Biochemist: The target is an ABM domain-containing protein from Mycoplasmopsis: MIYAIFRKVKIKLESKSIFEKTVSLWIDEVKKEEYNLSFDGYWVNDNTFIFMERWSTLEKYKKFAKKEEVILQWKSLAKYFSEEIKTYEGNTIC

The starting nanobody, numbered sequentially along its chain, is: QVQLQESGGGLVQAGGSLRLSCAASGNNFSDKLMGWYRQAPGKEREFVAAIRSDGSTNYADSVKGRFTISRDNAKNTVYLQMNSLKPEDTAVYYCASGAFAYWGQGTQVTVSS

Structural biologist: Every structure and binding outcome we discuss is computed, not measured.

Biochemist: What happens with Tyr59Ile in CDR2 and Gly98Val in CDR3?

Structural biologist: That mutant is predicted to bind worse than the parent, our best design so far. Tyr59 only grazes the target's Lys21, and isoleucine makes no steady contact. Gly98 brushes the target's Glu69 and Gln73, valine only Gln73. The binder's Tyr102 also loses its hydrogen bond to target Glu68, so a branched residue may disturb CDR3, though the swaps aren't separated here.

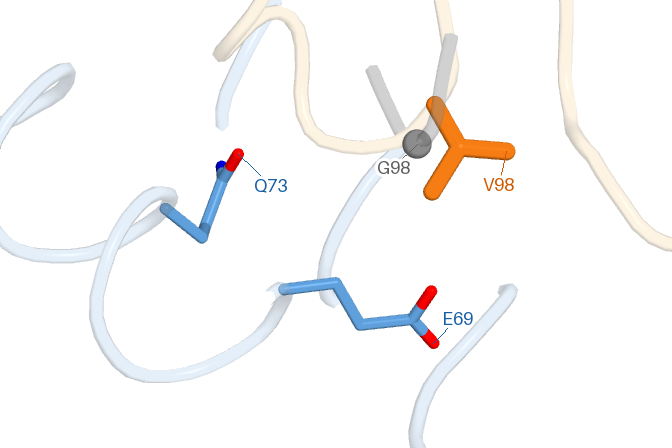
Gly98Val near target Glu69 and Gln73, with the old side chain gray, the new one orange and target residues blue. These views use one predicted model apiece and draw its polar contacts as dashes; the description keeps to bonds found in a majority of the models.

Biochemist: How about Ala99Met with Phe100Trp, both in CDR3?

Structural biologist: The calculation strongly disfavors them. In the parent, Ala99 rests against the target's Trp26, while Phe100 lies against its Thr22, Ser76 and Tyr80 and makes a backbone hydrogen bond to Ser76. The mutant has no reliable placement, perhaps because the enlarged loop no longer fits.

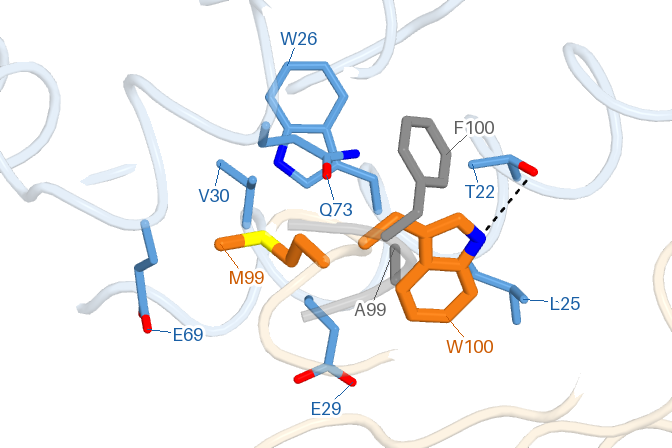
Ala99Met and Phe100Trp with target Thr22, Trp26 and Gln73.

Biochemist: And Asp31Glu in CDR1 with Arg52Ser in CDR2?

Structural biologist: They are predicted to diminish binding. Either acid at 31 barely reaches the target's Glu29. Serine gives up Arg52's salt bridge to target Asp28 and hydrogen-bonds to target Lys32. The binder's Ser53 and Asp54 gain polar contacts, but its Ala101 and Tyr102 lose hydrogen bonds. The missing salt bridge is a plausible cause.

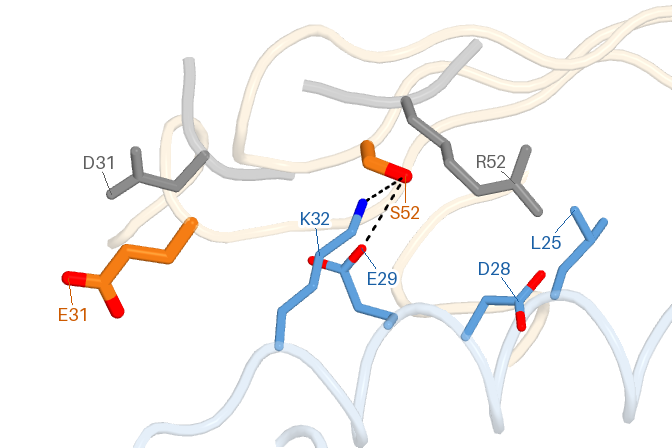
Arg52Ser and Asp31Glu with target Asp28, Glu29 and Lys32.

Biochemist: What does Tyr102Ser do, at the end of CDR3?

Structural biologist: It is predicted to bind much worse. The tyrosine hydrogen-bonds to the target's Glu68 and lies against its Glu69 and Leu72. Serine keeps a hydroxyl but presumably lacks the reach and surface for either job, and the complex becomes uncertain.

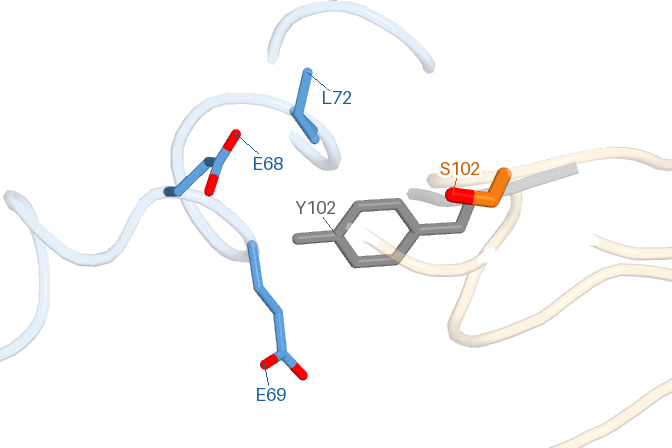
Tyr102Ser with target Glu68, Glu69 and Leu72.

Biochemist: What about Tyr102Phe, together with Asp31Glu?

Structural biologist: The pair is disfavored by the calculation. Phenylalanine still meets the target's Leu72, but loses the Glu68 bond and the Glu69 packing, and the binder's Ala101 loses its backbone bond to target Gln73. Position 31 stays marginal, so I suspect the missing hydroxyl.

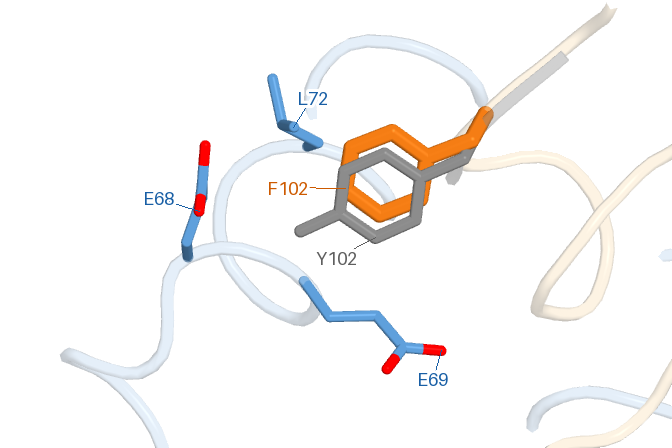
Tyr102Phe with target Glu68, Glu69 and Leu72.

Biochemist: Suppose we combine Lys32Tyr in CDR1 with Ala101Tyr in CDR3?

Structural biologist: That is predicted to diminish binding sharply. The binder's Lys32 normally forms a salt bridge with target Glu69, while Ala101 nestles against that glutamate and bonds to Gln73 through its backbone. No dependable pose emerges, and either lost charge or added bulk could be responsible.

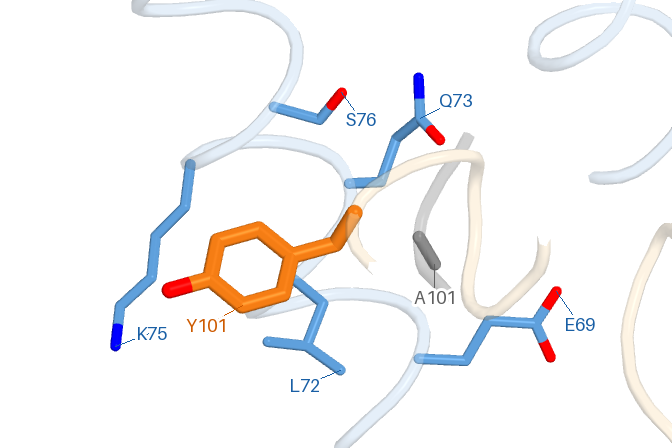
Ala101Tyr with target Glu69, Leu72 and Gln73.

Biochemist: How does Asn58Leu fare, in CDR2?

Structural biologist: Predicted binding is about the same. Asparagine skims the target's Leu25, and leucine packs against it. That is a sensible hydrophobic pairing, but it brings no clear gain, so the parent stays.

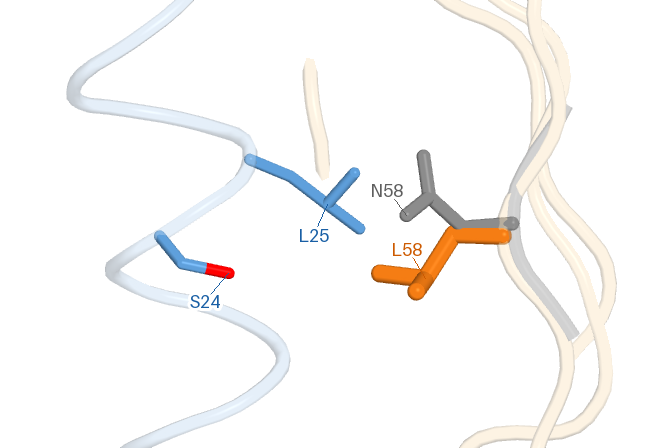
Asn58Leu with target Ser24 and Leu25.

Biochemist: And Ala99Val?

Structural biologist: The calculation has no real preference. Valine keeps the contact with target Trp26 and adds Thr22 and Leu25. Meanwhile, the binder's Tyr37 trades its hydrogen bond to Thr22 for packing, and its Ala50 loses Leu25. Gains and losses may cancel.

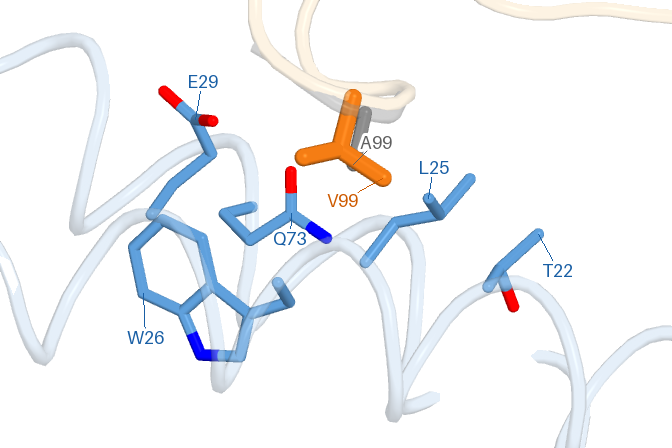
Ala99Val with target Thr22, Leu25 and Trp26.

Biochemist: What comes of Leu33Asn in CDR1 with Ala101Tyr?

Structural biologist: This mutant is predicted to bind far worse. Leu33 covers the target's Leu25 and Glu29, and asparagine offers less nonpolar surface, while tyrosine may crowd Ala101's place beside target Glu69. The mutant cannot be placed with confidence. Both Ala101Tyr mutants fare badly, but each carries another swap.

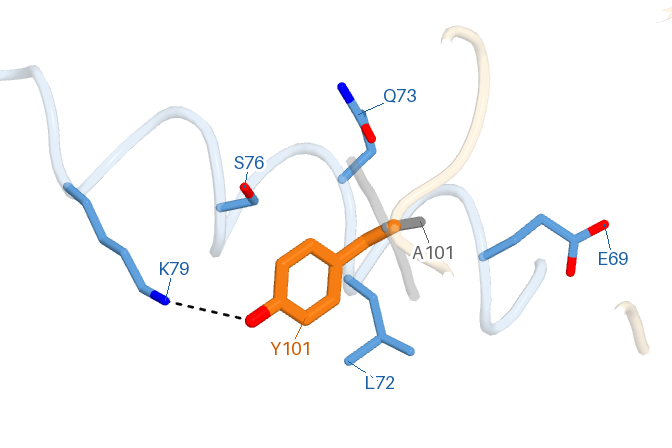
Ala101Tyr with target Glu69, Gln73 and Ser76.

Biochemist: What about Phe100Trp alone?

Structural biologist: It is predicted to bind worse. Phenylalanine sits against the target's Thr22, Ser76 and Tyr80, whereas tryptophan yields no trustworthy pose. I infer that room is limited there, even without methionine next door.

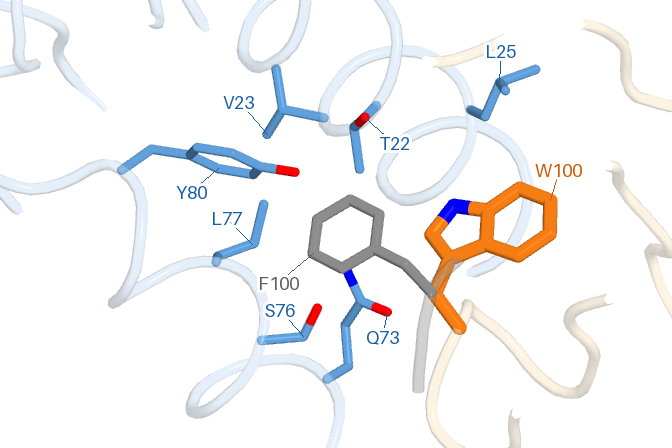
Phe100Trp with target Thr22, Ser76 and Tyr80.

Biochemist: Does Tyr59Ser make a difference?

Structural biologist: It leaves predicted binding essentially unchanged. The faint contact with target Lys21 disappears, and the binder's Glu44 comes to touch target Glu14. The ring at 59 seems dispensable.

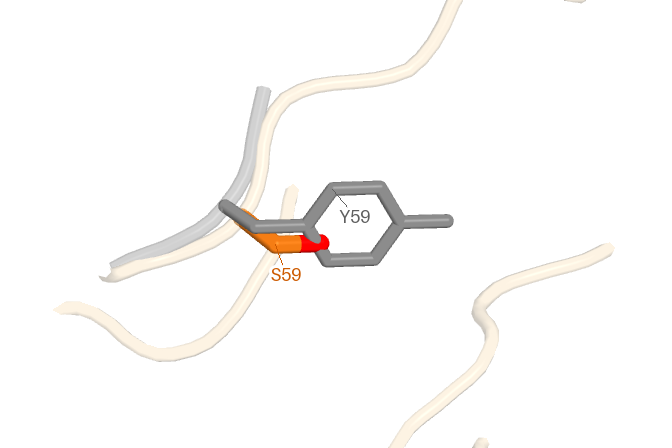
Tyr59Ser, with no target residue close enough to be drawn.

Biochemist: And Ala50Arg in CDR2 with Phe100Tyr?

Structural biologist: The calculation heavily disfavors that combination. Ala50 lies against the target's Leu25, an awkward neighbor for a long, charged side chain, and tyrosine lengthens the ring that sits by target Thr22 and Ser76. With no convincing pose, I can't apportion the blame.

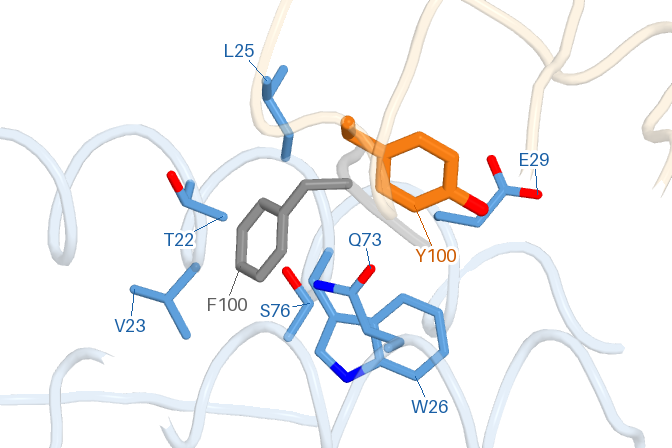
Phe100Tyr with target Thr22, Gln73 and Ser76.

Biochemist: How do Arg52Gln and Asn58Met fare, both in CDR2?

Structural biologist: They are predicted to diminish binding greatly. Neutral glutamine cannot reproduce Arg52's salt bridge to target Asp28, while methionine replaces a residue that hardly meets target Leu25. Charge loss is my suspicion, but the mutant's placement is too uncertain to show it.

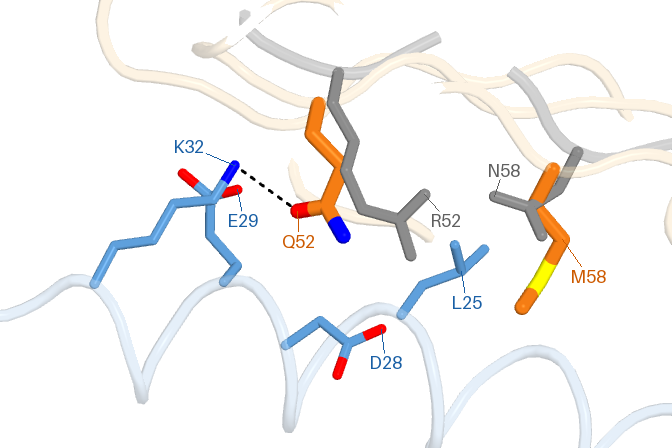
Arg52Gln and Asn58Met with target Leu25, Asp28 and Lys32.

Biochemist: What does Phe100Leu do?

Structural biologist: It is predicted to boost binding, and becomes the new parent. Leucine retains the packing against the target's Thr22, Ser76 and Tyr80 and the backbone bond to Ser76, and adds a backbone bond to Gln73. A smaller side chain may let the loop settle closer to that helix.

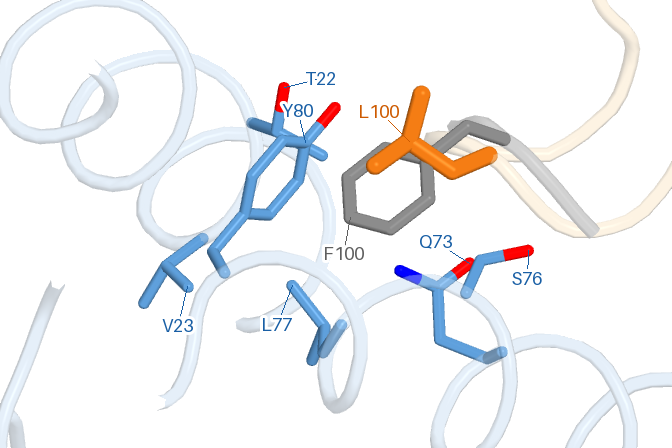
Phe100Leu with target Thr22, Gln73, Ser76 and Tyr80.

Biochemist: On that parent, what about Arg52Met?

Structural biologist: It is predicted to bind worse. Methionine leans on the target's Leu25 and Glu29 in place of the Asp28 salt bridge. The binder's Ser53 and Asp54 pick up polar contacts, but Ala101 loses its packing on target Glu69, and Tyr102 its bond to Glu68. This lone swap supports the idea that arginine's charge helps position the whole binder.

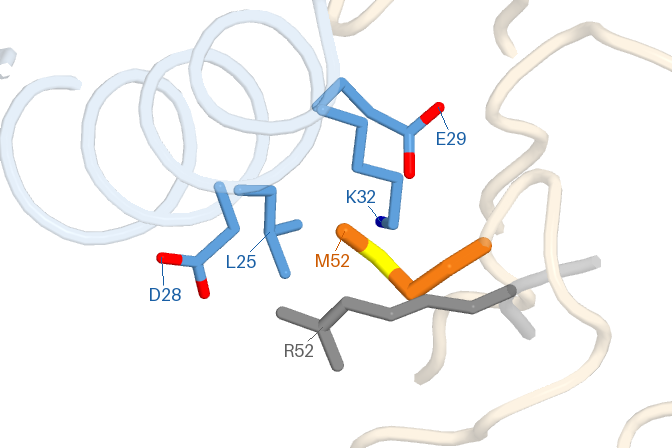
Arg52Met with target Leu25, Asp28 and Glu29.

Biochemist: And Leu33Arg?

Structural biologist: That is strongly disfavored by the calculation. Leucine packs against the target's Leu25 and Glu29, and the arginine mutant finds no reliable pose. Although a glutamate is nearby, a long, charged group probably suits the Leu25 surface poorly.

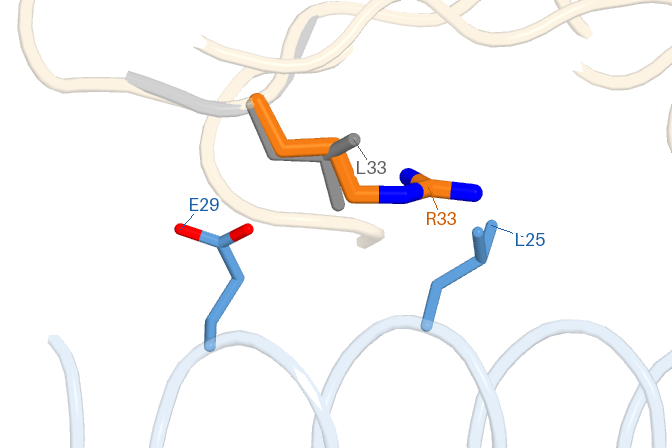
Leu33Arg laid onto the parent's pose, with target Leu25 and Glu29.

Biochemist: What happens with Asp31Asn?

Structural biologist: Predicted binding hardly moves. Both residues only brush the target's Glu29, so the charge here seems unimportant. The parent keeps aspartate.

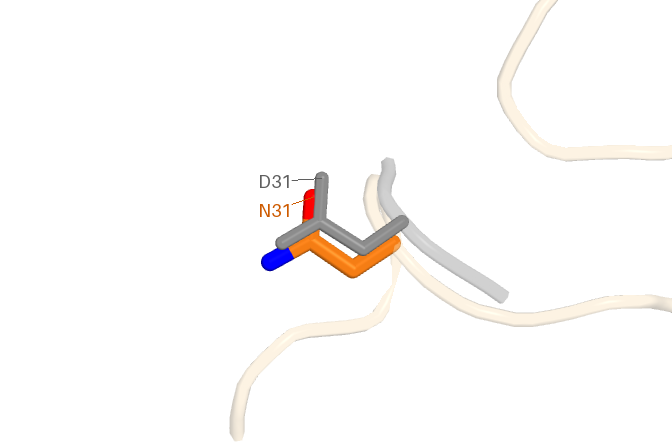
Asp31Asn, with no target residue near enough to be shown.

Biochemist: How about Leu33Phe?

Structural biologist: It is predicted to bind much worse. Phenylalanine keeps the contacts with target Leu25 and Glu29 and even adds a backbone bond to Glu29. However, the binder's Phe47 loses Leu25, and its Ala101 loses both the Glu69 packing and the Gln73 bond. The ring may shift the binder, suggesting that shape matters here as well as hydrophobicity.

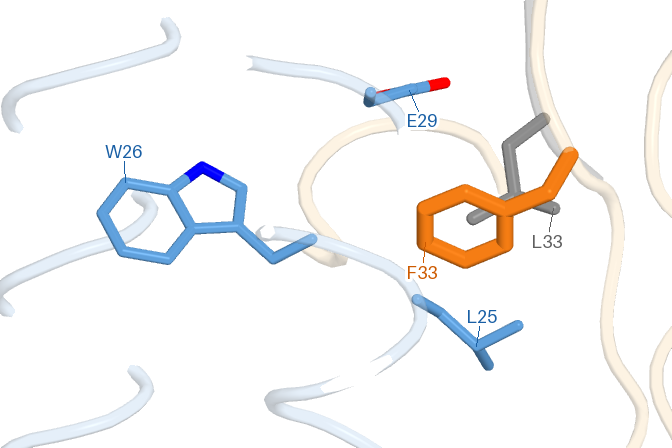
Leu33Phe with target Leu25, Trp26 and Glu29.

Biochemist: And Asn58Leu together with Leu100Ser?

Structural biologist: They are predicted to boost binding greatly, and both are kept. Leu58 packs against the target's Leu25, which asparagine only skimmed. Ser100 gives up leucine's packing but retains the backbone bonds to target Gln73 and Ser76, and its hydroxyl bonds to both as well. The binder's Ala101 gains packing against target Leu72 and Gln73. Asn58Leu was neutral in the earlier parent, which points toward serine, but Leu100Ser never appears alone and the swaps may cooperate.

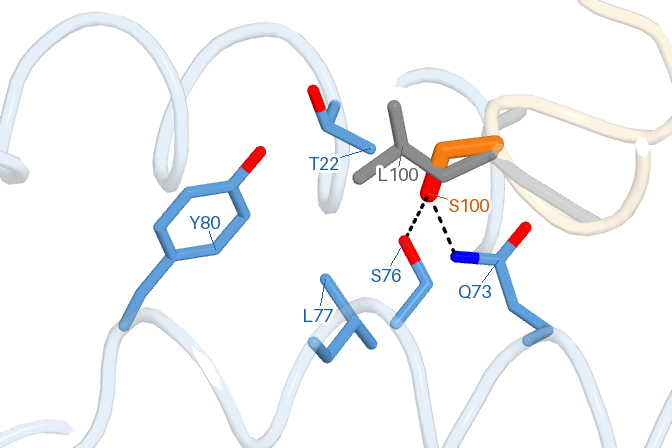
Leu100Ser with target Thr22, Gln73, Ser76 and Tyr80.

Biochemist: Which design is best overall?

Structural biologist: That last mutant, which differs from the start by Asn58Leu and Phe100Ser. It is predicted to bind far better than the start, with a confidently modelled interface.

Its sequence is: QVQLQESGGGLVQAGGSLRLSCAASGNNFSDKLMGWYRQAPGKEREFVAAIRSDGSTLYADSVKGRFTISRDNAKNTVYLQMNSLKPEDTAVYYCASGASAYWGQGTQVTVSS

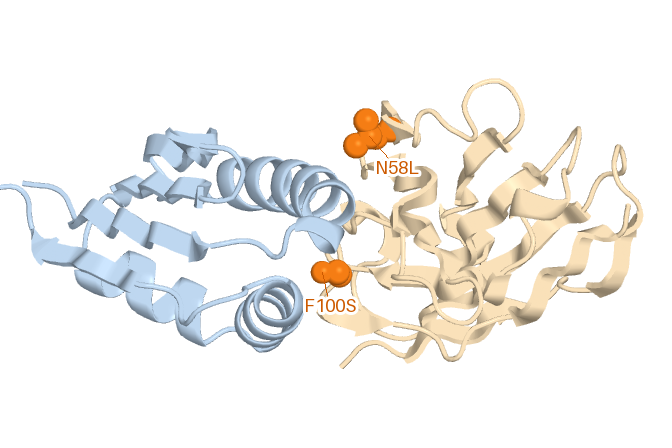
The whole final complex, with the target pale blue, the binder pale orange and the side chains that differ from the start as orange spheres.

Biochemist: So what does this target want from a binder?

Structural biologist: The predictions favor nonpolar cover for its helical face, with polar partners alongside. The binder's Leu33, Phe47, Ala50 and Leu58 surround target Leu25, while framework residues Tyr37 and Arg45, never varied here, cover Ile18. Position 33 does best as leucine, with arginine and phenylalanine both costly.

For the target's acidic residues, the calculation favors Arg52 opposite Asp28, and Tyr102, with ring and hydroxyl, at Glu68, Glu69 and Leu72. The binder's Lys32 pairs with Glu69 too, though its contribution isn't isolated.

In CDR3, the predictions favor compact side chains: alanine or valine at 99, alanine at 101, and at 100 a serine that hydrogen-bonds to target Gln73 and Ser76, at least alongside Leu58. Positions 31 and 59 tolerate some change. The things to avoid are larger rings at 100, probably bulk at 50 and 101, and trading the Arg52 salt bridge for extra packing.